The target was a NapD protein from Planctomycetota, or possibly one domain of it. Its site was a helical face bearing acidic, amide and aromatic side chains, flanked by loops. The binder was an antibody Fv with a heavy chain (HC) and a light chain (LC).

Target sequence: MPTSGLVITFESEISDRDELLRLLRADPMITVGVVQDNKCAIVLESDSKQQDREYWEWIRSLAGVADLQVAFIGFEEGPESEPPA

Starting binder: VH: EVQLQESGPSLVKPSQTLSLTCSVTGDSVSNYFWSWIRKFPGNKLEYMGYITPRGIAAYHPSLKSRISITRDTSKNQHYLQLSSVTTEDTATYYCANLFLGYWGEGTLVTVSA VL: DIVLTQSPATLSVTPGDSVSLSCRASQSISNSLHWYQQKSHESPRLLIKYANKRLSGIPSRFSGSGSGTDFTLSINSVETEDFGMYFCQQGTLTPSTFGGGTKLEIK

This is the structural model for those sequences.
């Protein structure tokens, strides 16, 4: 079961951010973390690598998302260390 | 192998609701994003909307007031409903996973009095 | 919405010819452009993703190029099974859009 740590960078529109966060929180595969400044960390727990790729494209396509960075990828139930830069 | 098959009425009267079923075989409906696309006479394709692996749907803004995409995981199916149809909704309707290029055969729906 | 303009609308060729089909976007879409083939009475067949990534099982005579606003699908030495409609698509989910298509027909 893949686990992805992702960082969303928001566009500056405040109404887009609220709707976007509600959409993300509605998906049980997504855990929404702390919103700080114009960024938000999320955790995606998907069923496959293919589903990860579809979710990553989906999140990038949402109104109010300026960027999506993949901070780490895990393939086990437990957490994995972030790869060295 | 994942296969998709659309089903539903081929003729619908204006003002009625068009209801289509996409049957998924070879894998679970919960494993993919599923989209609905239609092709008008004259070969124009229109993206209608999608449903996520967890059943959350989103729609093209031009259709948002009259479209619904839902699923039933126990039947391994997802559905399109389009309300208040007019003759301009006459098209071939497809269900698809656009990431992998899985498409149903398509079903022609004619809206006519 | 992003408008995709395909040209020419119709392209008449003889098997063995090499051809190029154009798709132009109304604003930059980076490499988020995909190519489909659709023959009569068949479903669309995805050929190329992200401008130039050919899907498994697609013949090597098909190739894609371009980025930003101008994209090209090339068919090197057209075969009889290649005749039909070709569409470009930007994006994969809402609000994805499709081009009007190019008909590739036998001369």

Each chain is numbered sequentially, without an antibody numbering scheme. Binder residues carry HC or LC, and unprefixed residues are the target's. All structures, and the effect of every swap, were inferred by computation rather than measured.

At the start, HC Phe33 lay against Glu54, Tyr55 and Trp58. HC Tyr50 hydrogen-bonded to Trp58, HC Asn97 to Glu54, and LC Tyr50 to Glu57. Each mutant was built on and compared with the template, the best design up to that point.

## Mutant 1

For HC Y32F/F33W, predicted binding fell far below the template's. HC Tyr32 had only grazed Gln50 and Glu54, whereas HC Phe33 had sat against the helix, its backbone hydrogen-bonded to Glu54. The mutant could not be placed reliably. A larger ring may have crowded position 33, but the hydroxyl lost at 32 could also have mattered.

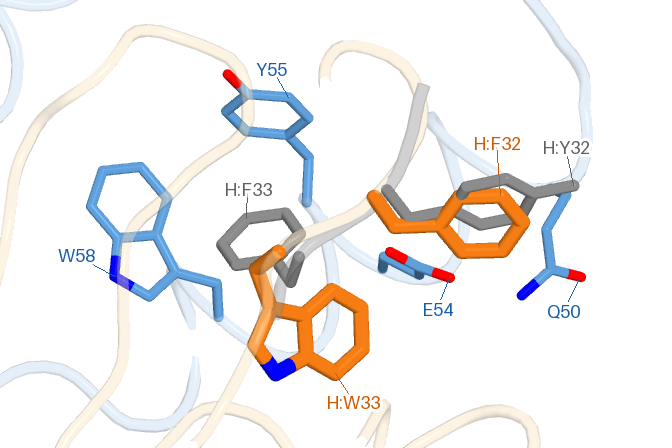
HC Y32F/F33W laid onto the earlier pose near Gln50, Glu54, Tyr55 and Trp58, with old side chains gray, new ones orange and target residues blue. Only one of the repeated predictions is pictured each time, with dashes for its possible hydrogen bonds; the text follows the consensus of the predictions, so the two can differ.

## Mutant 2

HC Y32H/F99K was likely a major setback. HC Phe99 had rested against Glu54 and Glu57, so lysine might seem a natural partner, yet no dependable pose emerged. With HC Tyr32 replaced too, neither swap could be blamed alone.

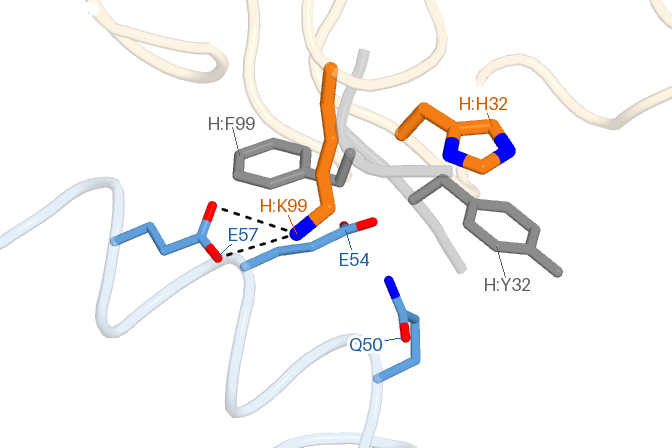
HC Y32H/F99K beside Gln50, Glu54 and Glu57.

## Mutant 3

The predicted verdict on HC Y50F/F99M/L100I was a severely impaired binder. Phenylalanine lacks the hydroxyl through which HC Tyr50 could bond to Trp58. The other swaps reshaped side chains that had leaned on Gln50, Glu54 and Glu57. Each looked conservative, but together they left no trustworthy pose.

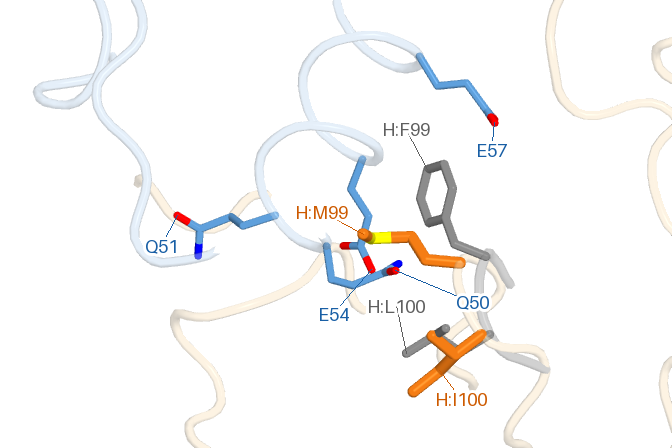
HC F99M/L100I laid onto the earlier pose near Gln50, Gln51, Glu54 and Glu57.

## Mutant 4

With HC S30T/R54S, the modelled grip tightened greatly. HC Thr30 kept serine's backbone hydrogen bond to Gln51. HC Arg54 had stretched along Asp27, Pro28 and Met29 and formed a salt bridge with Asp47. HC Ser54 gave up that bridge, hydrogen-bonded to Asp27 and stayed against Pro28. A short polar side chain may have fitted this loop better, although the swaps were not separated. This mutant became the template.

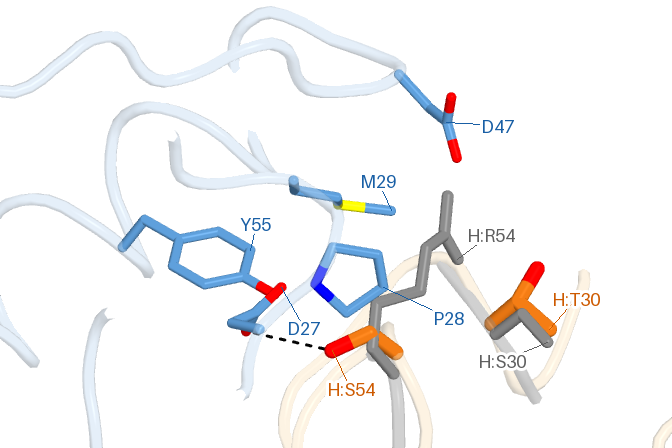
HC S30T/R54S with Asp27, Pro28, Met29, Asp47 and Tyr55.

## Mutant 5

HC Y32W brought a large loss in predicted binding. HC Tyr32 had been resting on Gln50, and with tryptophan there the complex had no reliable arrangement. This lone swap showed that a modest contact could belong to a sensitive position. Tyrosine's particular shape and hydroxyl may have suited the interface or supported its own loop.

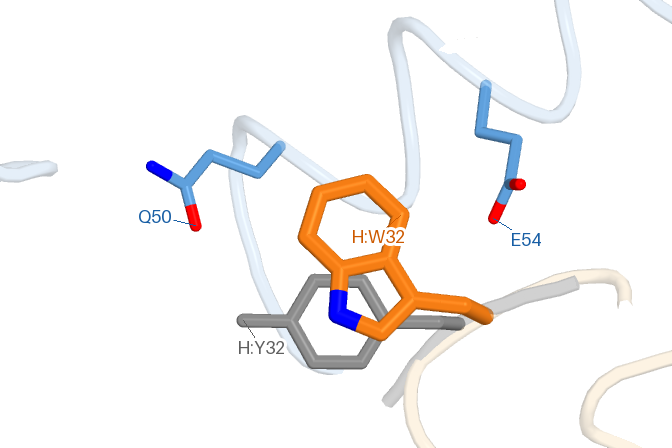
HC Y32W next to Gln50 and Glu54.

## Mutant 6

HC L100K was likely an improvement. Leucine had lain against Gln50, while lysine only brushed Gln50 and Glu54. The new contacts arose elsewhere: HC Asn31 hydrogen-bonded to Ser48 and met Gln50, and HC Tyr32 reached Glu54, though HC Ile56 left Ala26. Positive charge may have suited this acidic face, or the swap may have let CDR-H1 settle closer. It was carried forward.

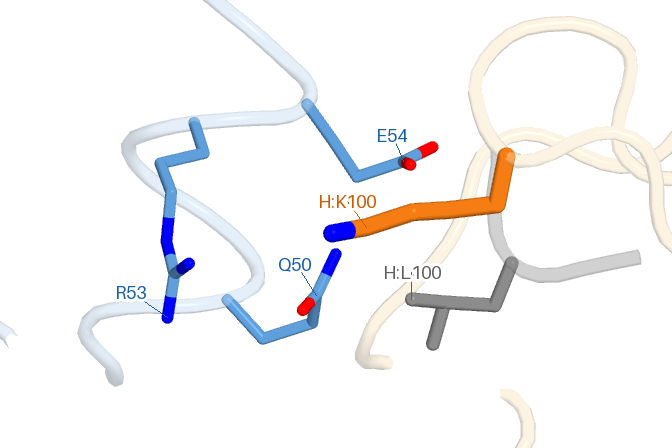
HC L100K among Gln50, Arg53 and Glu54.

## Mutant 7

HC F99I with LC Y50R was judged, by prediction, an equivalent binder. HC Ile99 covered Glu54, Glu57 and Trp58 as phenylalanine had. LC Arg50 turned the hydrogen bond with Glu57 into a salt bridge, and LC Ser32 gained a bond to the Ser61 backbone. However, HC Tyr50 lost its bond to Trp58 and HC Ile56 left Asp27. Gains and losses may have cancelled, and the template stayed.

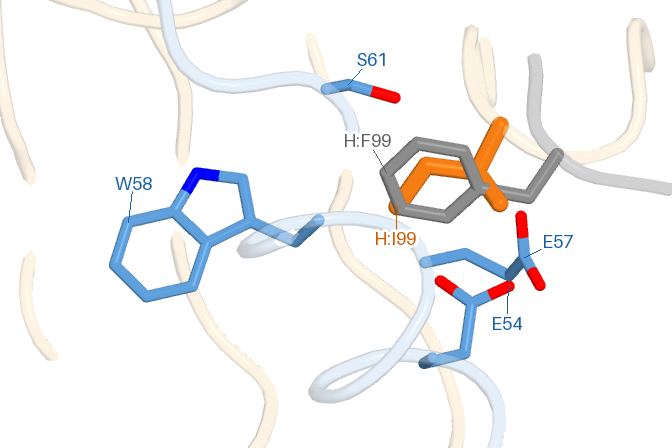
HC F99I against Glu54, Glu57, Trp58 and Ser61.

## Mutant 8

With HC Y32N/P53W and LC Y50W, the computed grip loosened drastically. HC Tyr32 had contacted Gln50 and Glu54, HC Pro53 had nestled against Gln51 and Tyr55, and LC Tyr50 had bonded to Glu57. No credible pose remained. Bulky tryptophans could have crowded the helix, but replacing HC Tyr32 was already suspect.

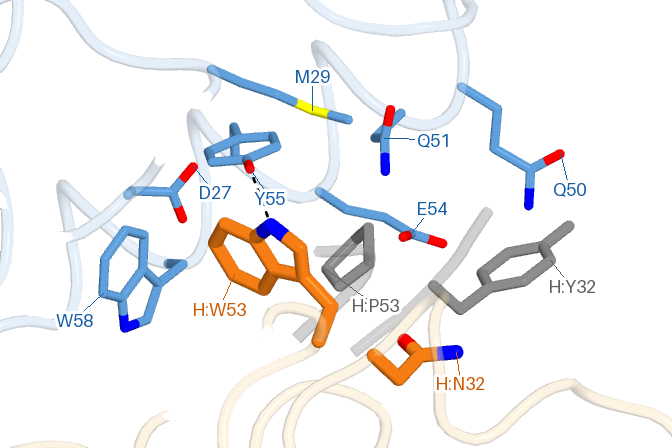
HC Y32N/P53W with target residues including Gln50, Gln51, Glu54 and Tyr55.

## Mutant 9

HC F99L with LC Y50K reached parity with the template in predicted binding. HC Leu99 preserved the packing on Glu54, Glu57 and Trp58, again suggesting that a ring was dispensable there. LC Lys50 bonded to the Arg60 backbone instead of Glu57, while HC Lys100 formed salt bridges with Glu54 and Glu57. The bond from HC Tyr50 to Trp58 disappeared again. The new bridges brought no net gain, and neither swap was kept.

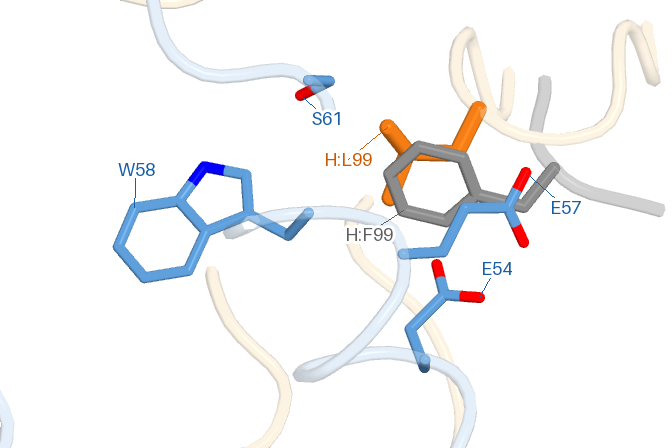
HC F99L against Glu54, Glu57, Trp58 and Ser61.

## Mutant 10

HC D27L was likely a setback. HC Asp27 had scarcely reached Gln50, and leucine made no lasting contact. Nearby, HC Asn31 lost its hold on Ser48 and Gln50 and took over the backbone bond to Gln51 from HC Thr30. The aspartate may therefore have helped by positioning CDR-H1.

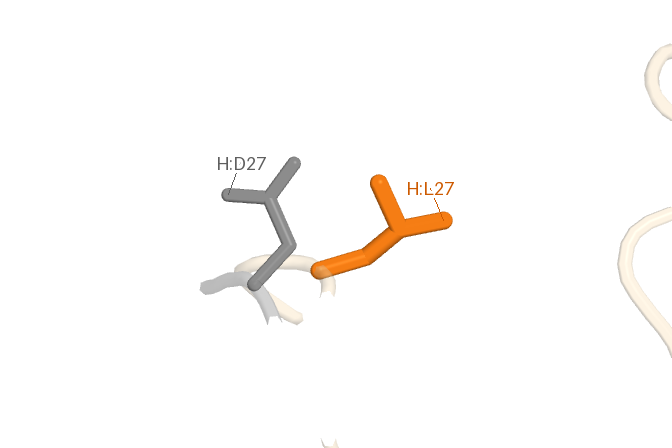
HC D27L, with the old binder laid onto the new pose and no target residue near enough to draw.

## Mutant 11

For HC T30D/F33Y/N97A, the computed verdict was a badly impaired binder. Alanine could not reproduce the side-chain hydrogen bonding available to HC Asn97, a partner of Glu54. Tyrosine added a hydroxyl where HC Phe33 had packed, and aspartate brought negative charge toward an acidic face. Any of these might explain why no convincing pose was found.

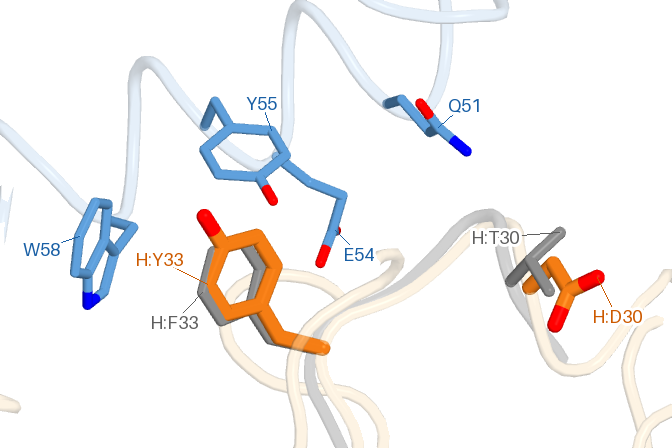
HC T30D/F33Y laid onto the earlier pose near Gln51, Glu54, Tyr55 and Trp58.

## Mutant 12

With HC A58E and LC S32N/T92K, the predicted grip tightened. HC Ala58 had made no consistent contact, but glutamate formed a salt bridge with Arg22 and touched Leu23, despite lying near the like-charged Glu19. LC Asn32 merely skimmed Arg60.

LC Thr92 had bonded to Ser61, whereas LC Lys92 reached the backbone of Arg60, Leu62 and Val65. Exposed carbonyls at the end of a helix are good partners for lysine's amine. LC Leu93 moved from Trp58 to Ser61, pairing backbone to backbone, and LC Thr94 met Ala63. No swap could be credited alone, and all three entered the template.

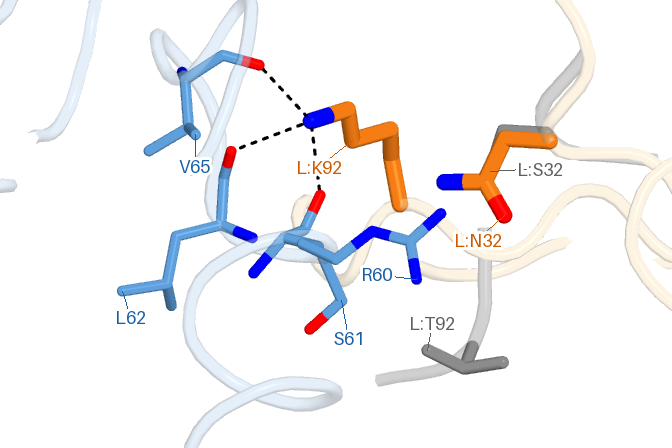
LC S32N/T92K near Arg60, Ser61, Leu62 and Val65, with the old binder laid onto the new pose.

## Mutant 13

HC F99N with LC K49D/K92S lost predicted binding relative to the template. HC Asn99 hydrogen-bonded to Glu54 but no longer touched Trp58. Aspartate abolished the salt bridge from framework residue LC Lys49 to Glu57. LC Ser92 seemed too short to make lysine's backbone bonds, and LC Leu93 also slipped off Ser61. Each change could have contributed.

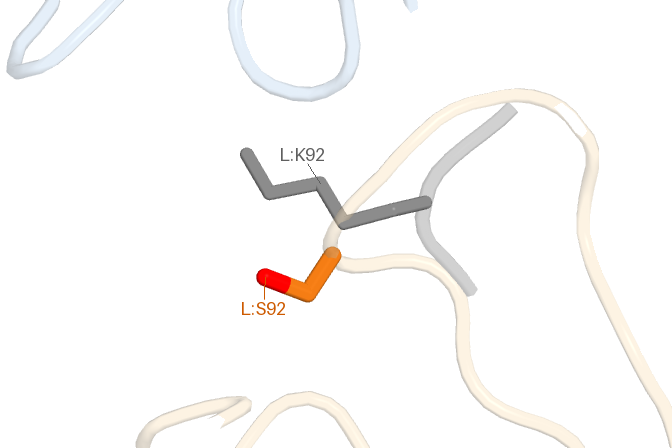
LC K92S, with the old binder laid onto the new pose and no target residue within drawing range.

## Mutant 14

HC T52D/I56D with LC K49H was likely a severe setback. HC Thr52 had lightly touched Asp27 and Tyr55, and HC Ile56 had rested on Asp27, so the new aspartates probably faced repulsion. Histidine, shorter and mostly neutral, was also a poor substitute for LC Lys49 opposite Glu57. Without a reliable pose, these explanations stayed tentative.

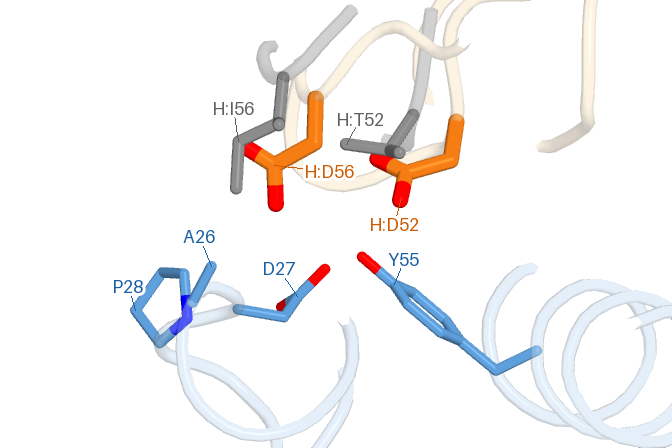
HC T52D/I56D laid onto the earlier pose near Ala26, Asp27, Pro28 and Tyr55.

## Mutant 15

HC F99K, this time alone, gave an impaired binder in the prediction. Lysine kept contact with Glu57 but lost Glu54 and Trp58, and formed no salt bridge. HC Ser54 and HC Ile56 gained some contacts, while LC Lys92 lost its bonds to Arg60 and Leu62. Despite the neighboring acids, position 99 appeared to need nonpolar packing more than charge.

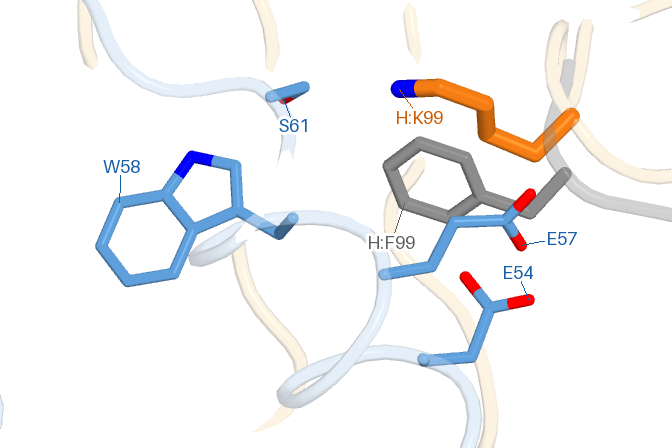
HC F99K beside Glu54, Glu57, Trp58 and Ser61.

## Mutant 16

With HC T30S/P53T and LC L93Q, the modelled grip loosened sharply. HC Ser30 retained the backbone bond to Gln51, and HC Thr53 exchanged proline's packing on Tyr55 for a hydrogen bond. LC Gln93 left Ser61 for Ala63. LC Lys92 gained a salt bridge with Glu11 but lost its bonds to Arg60 and Leu62. Displacement of CDR-L3 was a plausible cause, though losing proline's rigidity could also have hurt.

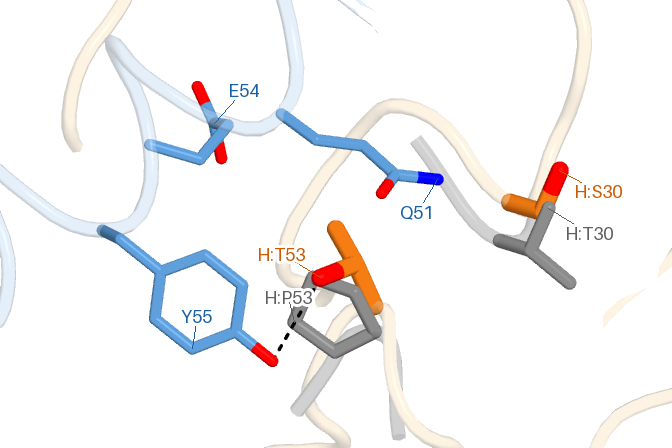
HC T30S/P53T near Gln51, Glu54 and Tyr55.

## What the predictions favored

The best design was mutant 12, carrying HC S30T/R54S/A58E/L100K and LC S32N/T92K. Its interface was modelled with confidence, and its predicted binding far exceeded the starting design's.

Final binder: VH: EVQLQESGPSLVKPSQTLSLTCSVTGDSVTNYFWSWIRKFPGNKLEYMGYITPSGIAEYHPSLKSRISITRDTSKNQHYLQLSSVTTEDTATYYCANLFKGYWGEGTLVTVSA VL: DIVLTQSPATLSVTPGDSVSLSCRASQSISNNLHWYQQKSHESPRLLIKYANKRLSGIPSRFSGSGSGTDFTLSINSVETEDFGMYFCQQGKLTPSTFGGGTKLEIK

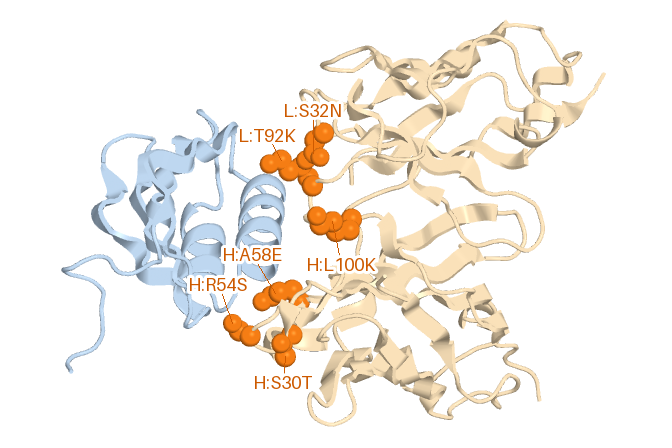
The final complex, with the target pale blue, the binder pale orange and side chains that differ from the start as orange spheres.

The predictions favored a largely uncharged core around Glu54, Tyr55 and Trp58: aromatic HC Tyr32, HC Phe33 and HC Tyr50, compact HC Pro53, and HC Asn97 as a hydrogen-bond partner. HC position 99 suited a hydrophobic side chain, with isoleucine and leucine tolerated alongside LC swaps.

Around that core, they favored a small polar residue at HC 54 facing Asp27, glutamate at HC 58 facing Arg22, and lysine at HC 100 and at LC 49, the latter pairing with Glu57. LC Lys92 and LC Leu93 held the backbone at the helix end. Much of this evidence came from combined swaps.

The clearest things to avoid were tryptophan at HC 32, lysine at HC 99 and leucine at HC 27. More tentatively, the predictions argued against extra bulk at HC 33 or HC 53, new acids facing the target's Asp27 or Glu57, and swaps that pulled CDR-L3 off Ser61.